User: Which surface of the target does this nanobody cover? The target is the bacterial heavy metal resistance regulator Hmrr, of the MerR family.

Target sequence: MRDSFSIGELGRQTGCRVVTIRYYEGIGMLPEPARTTGGHRVYGHAHLDRLGFIRKGRELGFSLDSIRSLLMLSERRQDASCAEVDKIAISHLAEVRGKIADLKVLETVLVDALDGCSRTSVEDCQVLDALRGDAGDRD

Starting nanobody: QWQLVESGGGLVQAGGSLRLSCTASGFTFSDHEMGWYRQTAGNEREWVAFILTGGTIFYADSVKGRFTISRDNAKNTVYLQMNSLKPEDTAVYYCAALLRRSNDFSWGQGTPVTVSS

Advisor: It covers two largely helical stretches of the target, roughly Cys16 to Ile27 and Arg58 to Arg68, where tyrosines and aliphatic side chains lie among charged ones. Numbering is sequential along each chain and follows no antibody scheme. All structures and outcomes here are computed, with no binding measurements behind them.

User: Take the starting nanobody as the reference. Is binding enhanced by the F58Y mutant?

Advisor: No, predicted binding is essentially unaltered. In the binder's CDR2, Phe58 rests against target Ile27 and Arg68. Tyrosine keeps the Ile27 contact and hydrogen bonds to Arg68, but binder Thr56 loses its bond to target Asp65, so the changes may cancel. The reference stays.

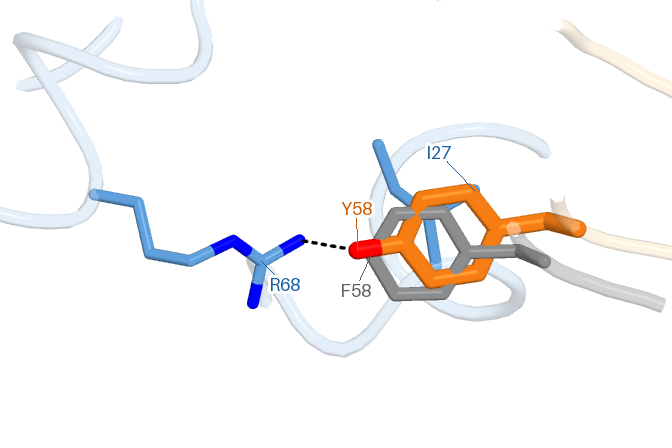
F58Y, with the old side chain in gray, the new one in orange, and target Ile27 and Arg68 in blue. These views use one predicted model apiece and draw its polar contacts as dashes; the description keeps to bonds found in a majority of the models.

User: Could D104S cost the binder some of its grip?

Advisor: Yes, the predicted grip loosens. Asp104 in CDR3 forms a salt bridge with target Arg17. The mutant cannot be placed reliably on the target, but the loss of that charge pairing is a plausible cause.

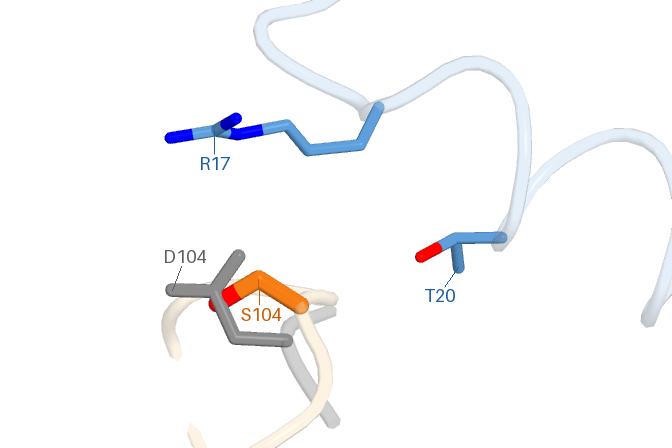
D104S beside target Arg17 and Thr20.

User: Would swapping the reference for the F105I mutant improve our hit?

Advisor: No, it is a predicted setback. Phe105 in CDR3 lies against target Thr20 and Tyr23. No dependable pose emerges with isoleucine, whose shorter, branched side chain may fit poorly where the ring sits.

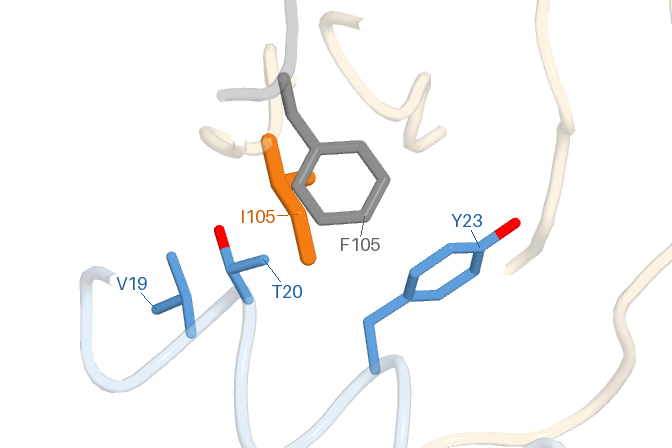
F105I with target Val19, Thr20 and Tyr23.

User: Is L52R a gain or a loss for binding, in your view?

Advisor: Seemingly a loss, going by the prediction. Leu52 in CDR2 touches target Leu64 and Asp65. Arginine might seem a natural partner for Asp65, but target Arg68 is also close and could repel it. This is conjecture, since the mutant's placement is uncertain.

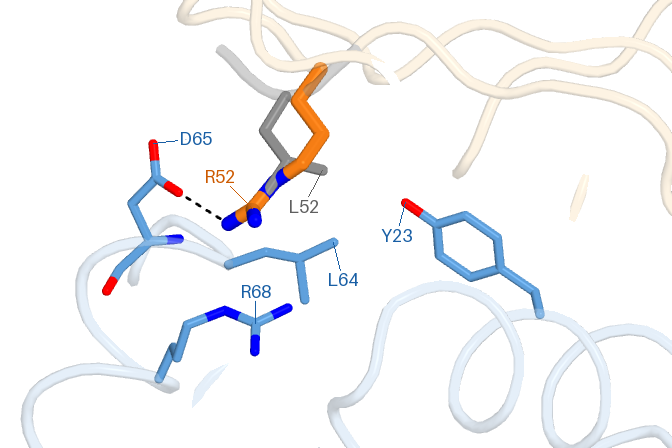
L52R among target Tyr23, Leu64, Asp65 and Arg68.

User: Does G54N lose or gain affinity relative to the reference?

Advisor: Neither, as modelled. Gly54 in CDR2 hydrogen bonds to target Asp65 through its backbone. Asparagine keeps that bond and leans against Asp65, while another bond to Asp65 shifts from binder Thr56 to Thr53. The extra contact brings no evident benefit.

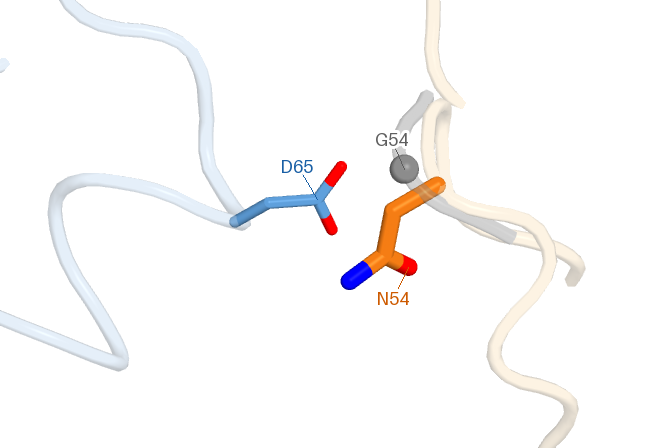
G54N next to target Asp65.

User: Quick question: does F105V make the nanobody bind better?

Advisor: No, it is predicted to bind worse. Valine is smaller still than isoleucine and likewise yields no trustworthy pose. It probably cannot cover target Thr20 and Tyr23 as the binder's Phe105 does.

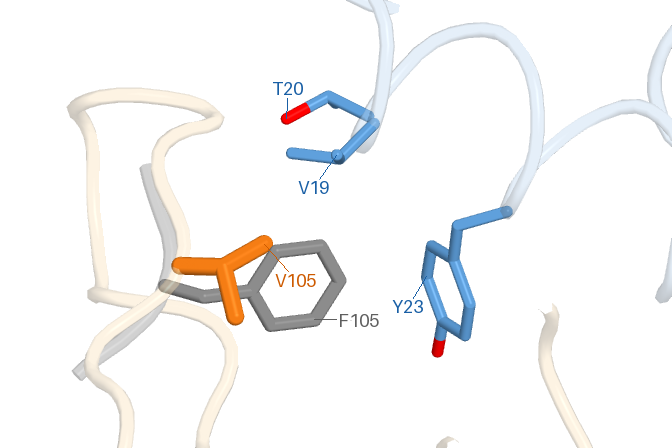
F105V with target Val19, Thr20 and Tyr23.

User: Is binding enhanced by the G54S mutant?

Advisor: Yes, predicted binding is enhanced. Serine retains glycine's backbone bond to target Asp65, nestles against it and adds a side-chain hydrogen bond. Binder Thr53 again takes over from Thr56, and binder Phe58 loses touch with target Arg68. A small hydroxyl suits a carboxylate, and this bond, which asparagine does not make, may explain the gain. The G54S mutant becomes the reference.

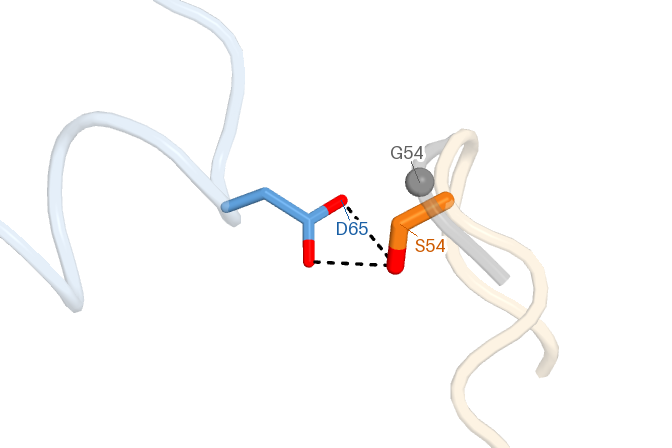
G54S next to target Asp65.

User: Could F50V together with N103Y cost the binder some grip?

Advisor: Yes, the modelled grip loosens. In CDR2, Val50 still touches target Tyr23, though it has less surface to offer than phenylalanine. In CDR3, Tyr103 keeps asparagine's contacts with target Cys16 and Thr20 and reaches Arg55, but gives up the packing and hydrogen bond with Tyr24. Binder Tyr37 also loses its bond to the backbone of target Val19. Packing gained elsewhere does not appear to compensate, and either replacement could be responsible.

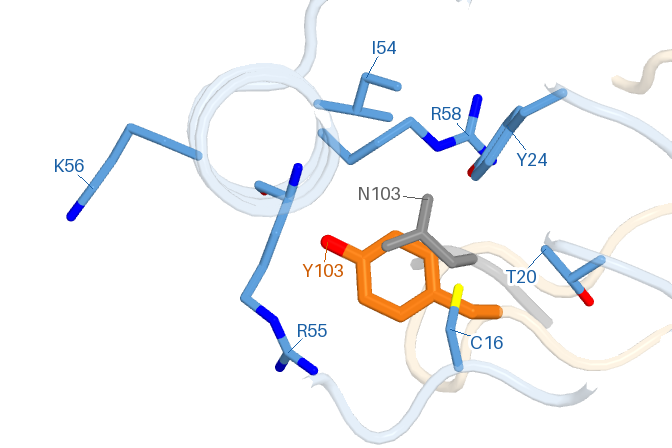
N103Y with nearby target residues, including Cys16, Thr20, Tyr24 and Arg55.

User: Would swapping the reference for the E33Y mutant improve our hit?

Advisor: No, it is a large predicted setback. Glu33 in CDR1 forms a salt bridge with target Arg58, and both touches target Leu64 and hydrogen bonds to its backbone. The mutant has no convincing pose. A bulky, neutral ring probably cannot stand in for a carboxylate that serves both partners.

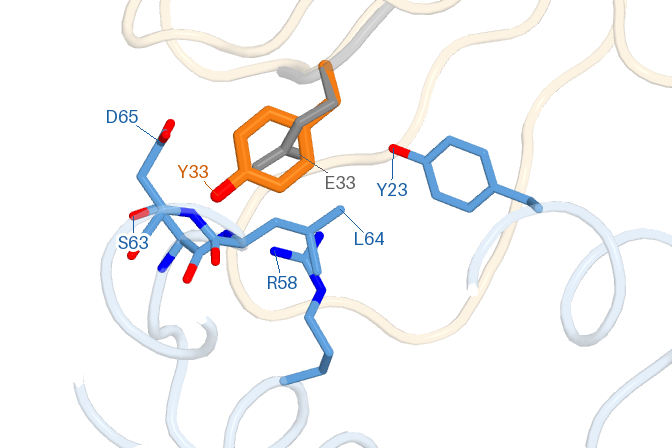
E33Y laid onto the earlier design's pose, near target Tyr23, Arg58 and Leu64.

User: Do you see R101W as a gain or a loss?

Advisor: Seemingly neither; the prediction is a wash. Arg101 in CDR3 rests on target Glu59, whereas tryptophan lies against target Leu60, Gly61 and Lys99. Binder Ser102 loses its backbone bond to target Arg58, and binder Arg100 trades one positive neighbour on the target, Lys99, for another, Arg58. The loop appears to rearrange without profit, so Arg101 stays.

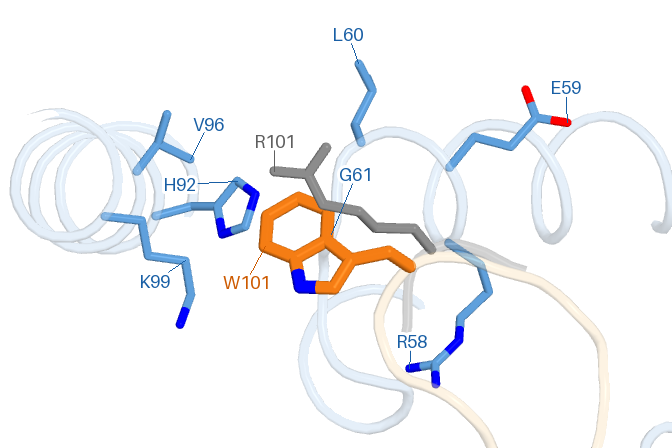
R101W with target residues including Glu59, Leu60, Gly61 and Lys99.

User: Does L52F lose or gain affinity relative to the reference?

Advisor: Neither gain nor loss is predicted. In this reference, binder Leu52 touches only target Asp65. Phenylalanine also reaches target Ile27 and Leu64, and framework Trp47 picks up Ile27. There seems to be room for a ring, but more nonpolar contact alone does not help, and leucine stays.

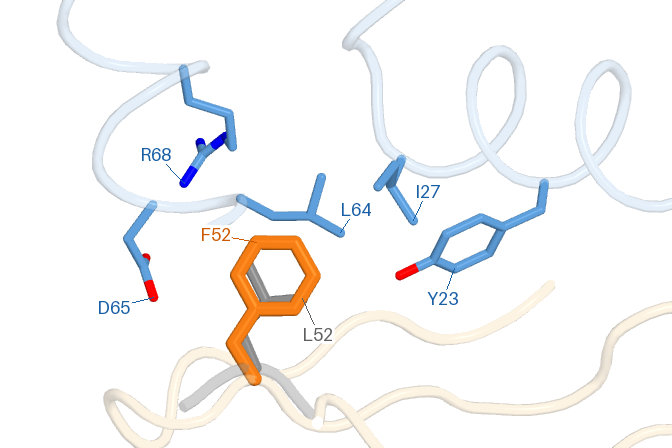
L52F with target residues including Ile27, Leu64 and Asp65.

User: Briefly, does S54H make the nanobody bind better?

Advisor: No, computed binding is worse. Histidine makes the same kinds of contact with target Asp65 as serine, including the side-chain hydrogen bond, and CDR3 even gains some packing. The contacts do not explain this result, although the larger ring may be harder to accommodate.

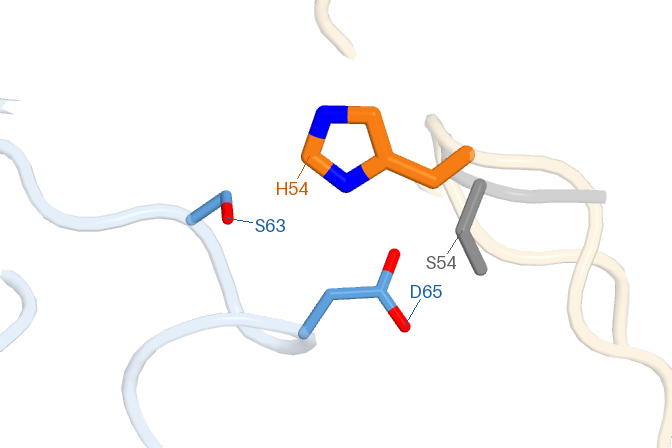
S54H beside target Ser63 and Asp65.

User: Is binding enhanced by combining S54M and S102R?

Advisor: No, predicted binding is diminished. Binder Met54 keeps the backbone bond and packing with target Asp65 but lacks serine's hydroxyl bond. In CDR3, Ser102 bonds through its backbone to target Arg58, while Arg102 finds no lasting partner. Each replacement removes a hydrogen bond, and their effects cannot be separated.

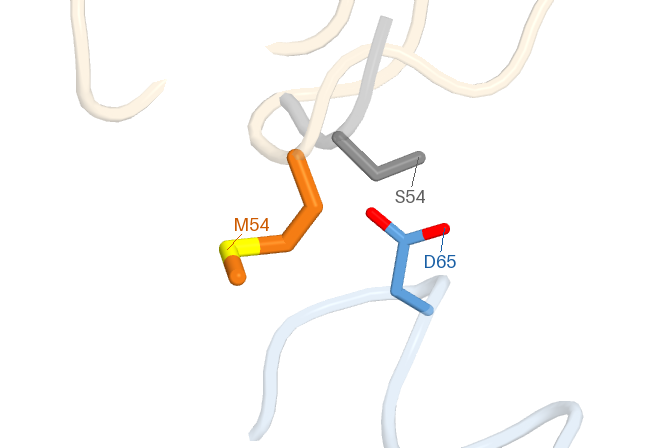
S54M next to target Asp65.

User: Could L52Y with S54L cost the binder some grip?

Advisor: Yes, the predicted grip loosens greatly. Binder Leu52 and Ser54 both meet target Asp65 in the reference, and the mutant cannot be positioned with confidence. Enlarging both side chains while removing the serine hydroxyl may crowd this part of CDR2, but neither replacement can be singled out.

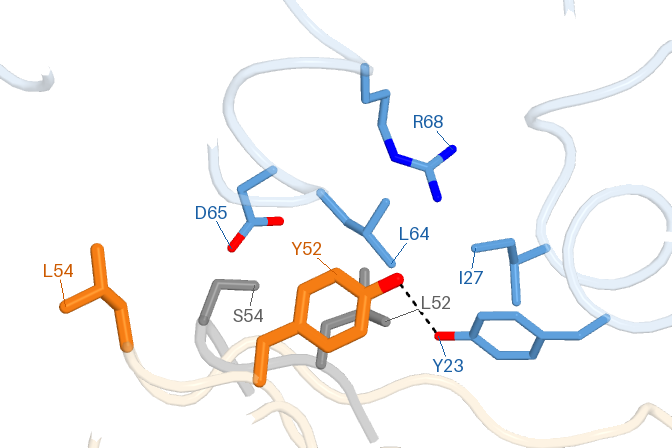
L52Y and S54L with target Tyr23, Ile27, Leu64, Asp65 and Arg68.

User: Would swapping the reference for the F105M mutant improve our hit?

Advisor: No, it is modelled as a lateral change. Methionine keeps phenylalanine's contact with target Tyr23 but not Thr20. Binder Thr53 and Ser102 lose hydrogen bonds, while binder Phe58 regains target Arg68. A long, flexible side chain perhaps reaches Tyr23 more easily than branched isoleucine or valine can. The reference keeps Phe105.

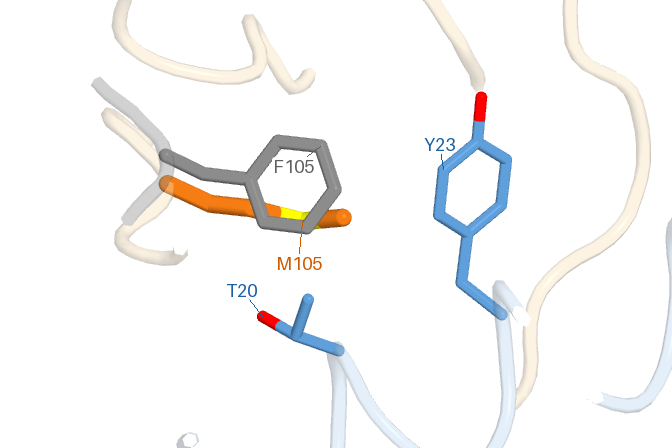
F105M beside target Thr20 and Tyr23.

User: In your view, is L52Q a gain or a loss?

Advisor: Seemingly a gain, as predicted. Glutamine preserves leucine's contact with target Asp65 and adds a hydrogen bond to target Tyr23. Framework Trp47 also settles against target Tyr23 and Ile27. A neutral amide may suit this spot because it offers a polar partner, which leucine and phenylalanine cannot, without arginine's charge. L52Q joins G54S in the reference.

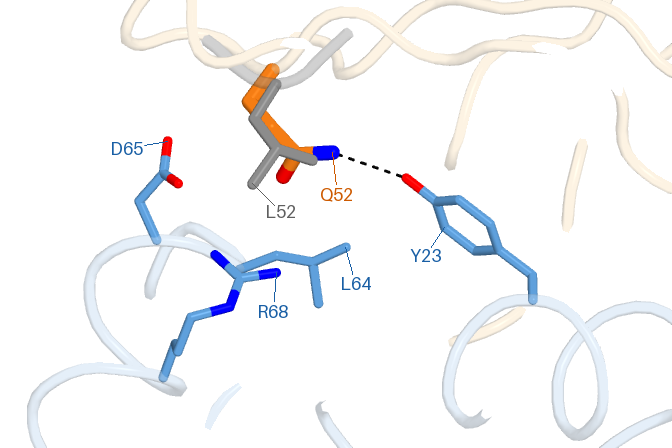
L52Q among target Tyr23, Leu64, Asp65 and Arg68.

User: Does F58Y with L98Q lose or gain affinity relative to that reference?

Advisor: It gains predicted affinity. Binder Tyr58 stays on target Ile27 but drops phenylalanine's contact with Arg68. In CDR3, Gln98 exchanges leucine's packing against target Arg58 and Leu64 for a hydrogen bond to target Tyr24. That bond is a tempting explanation, since F58Y alone changes little in the starting nanobody. However, the background differs and L98Q never appears alone, so the credit belongs to the pair. Both are carried forward.

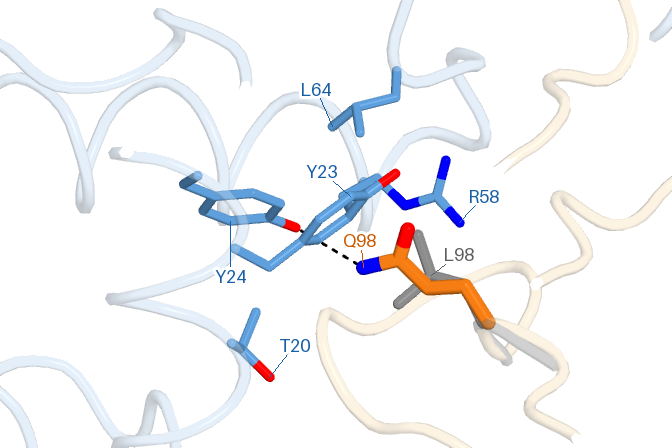
L98Q with target Thr20, Tyr23, Tyr24, Arg58 and Leu64.

User: Which design is best overall?

Advisor: The one carrying L52Q, G54S, F58Y and L98Q. It is predicted to bind far better than the starting nanobody, with moderate confidence in the modelled interface.

Its sequence: QWQLVESGGGLVQAGGSLRLSCTASGFTFSDHEMGWYRQTAGNEREWVAFIQTSGTIYYADSVKGRFTISRDNAKNTVYLQMNSLKPEDTAVYYCAAQLRRSNDFSWGQGTPVTVSS

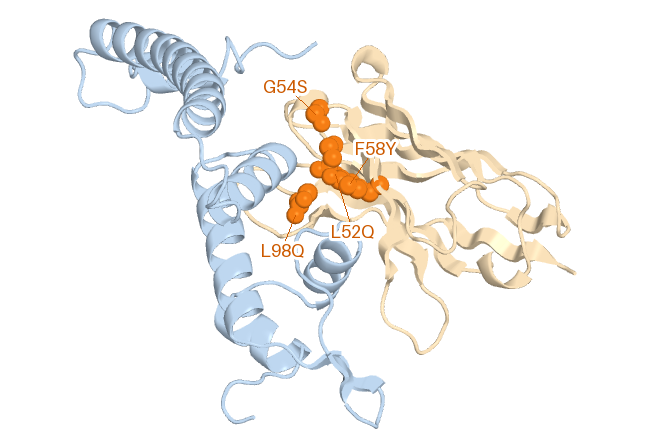
The whole final complex, with the target in pale blue, the binder in pale orange and the side chains that differ from the start as orange spheres.

User: What does this target want from a binder?

Advisor: The predictions favor acidic side chains at binder positions 33 and 104, paired with target Arg58 and Arg17. They favor keeping the binder's Trp47, Phe50 and Phe105 around target Tyr23, with methionine tolerated at 105, and an aromatic ring at binder position 58 against target Ile27.

Around that packing, they favor neutral hydrogen-bonding groups on the binder: a small serine at 54 for target Asp65, glutamine at 52 for target Tyr23, and Asn103 and Gln98 for target Tyr24. The support for Phe50, Asn103 and Gln98 comes only from their contacts and from paired replacements.

They argue against removing either acidic anchor, or placing isoleucine or valine at 105, arginine at 52 or histidine at 54. Bulky nonpolar residues at 54 are also suspect, though seen only in pairs. Larger rings that merely add contact, such as Phe52 or Trp101 on the binder, bring no predicted gain.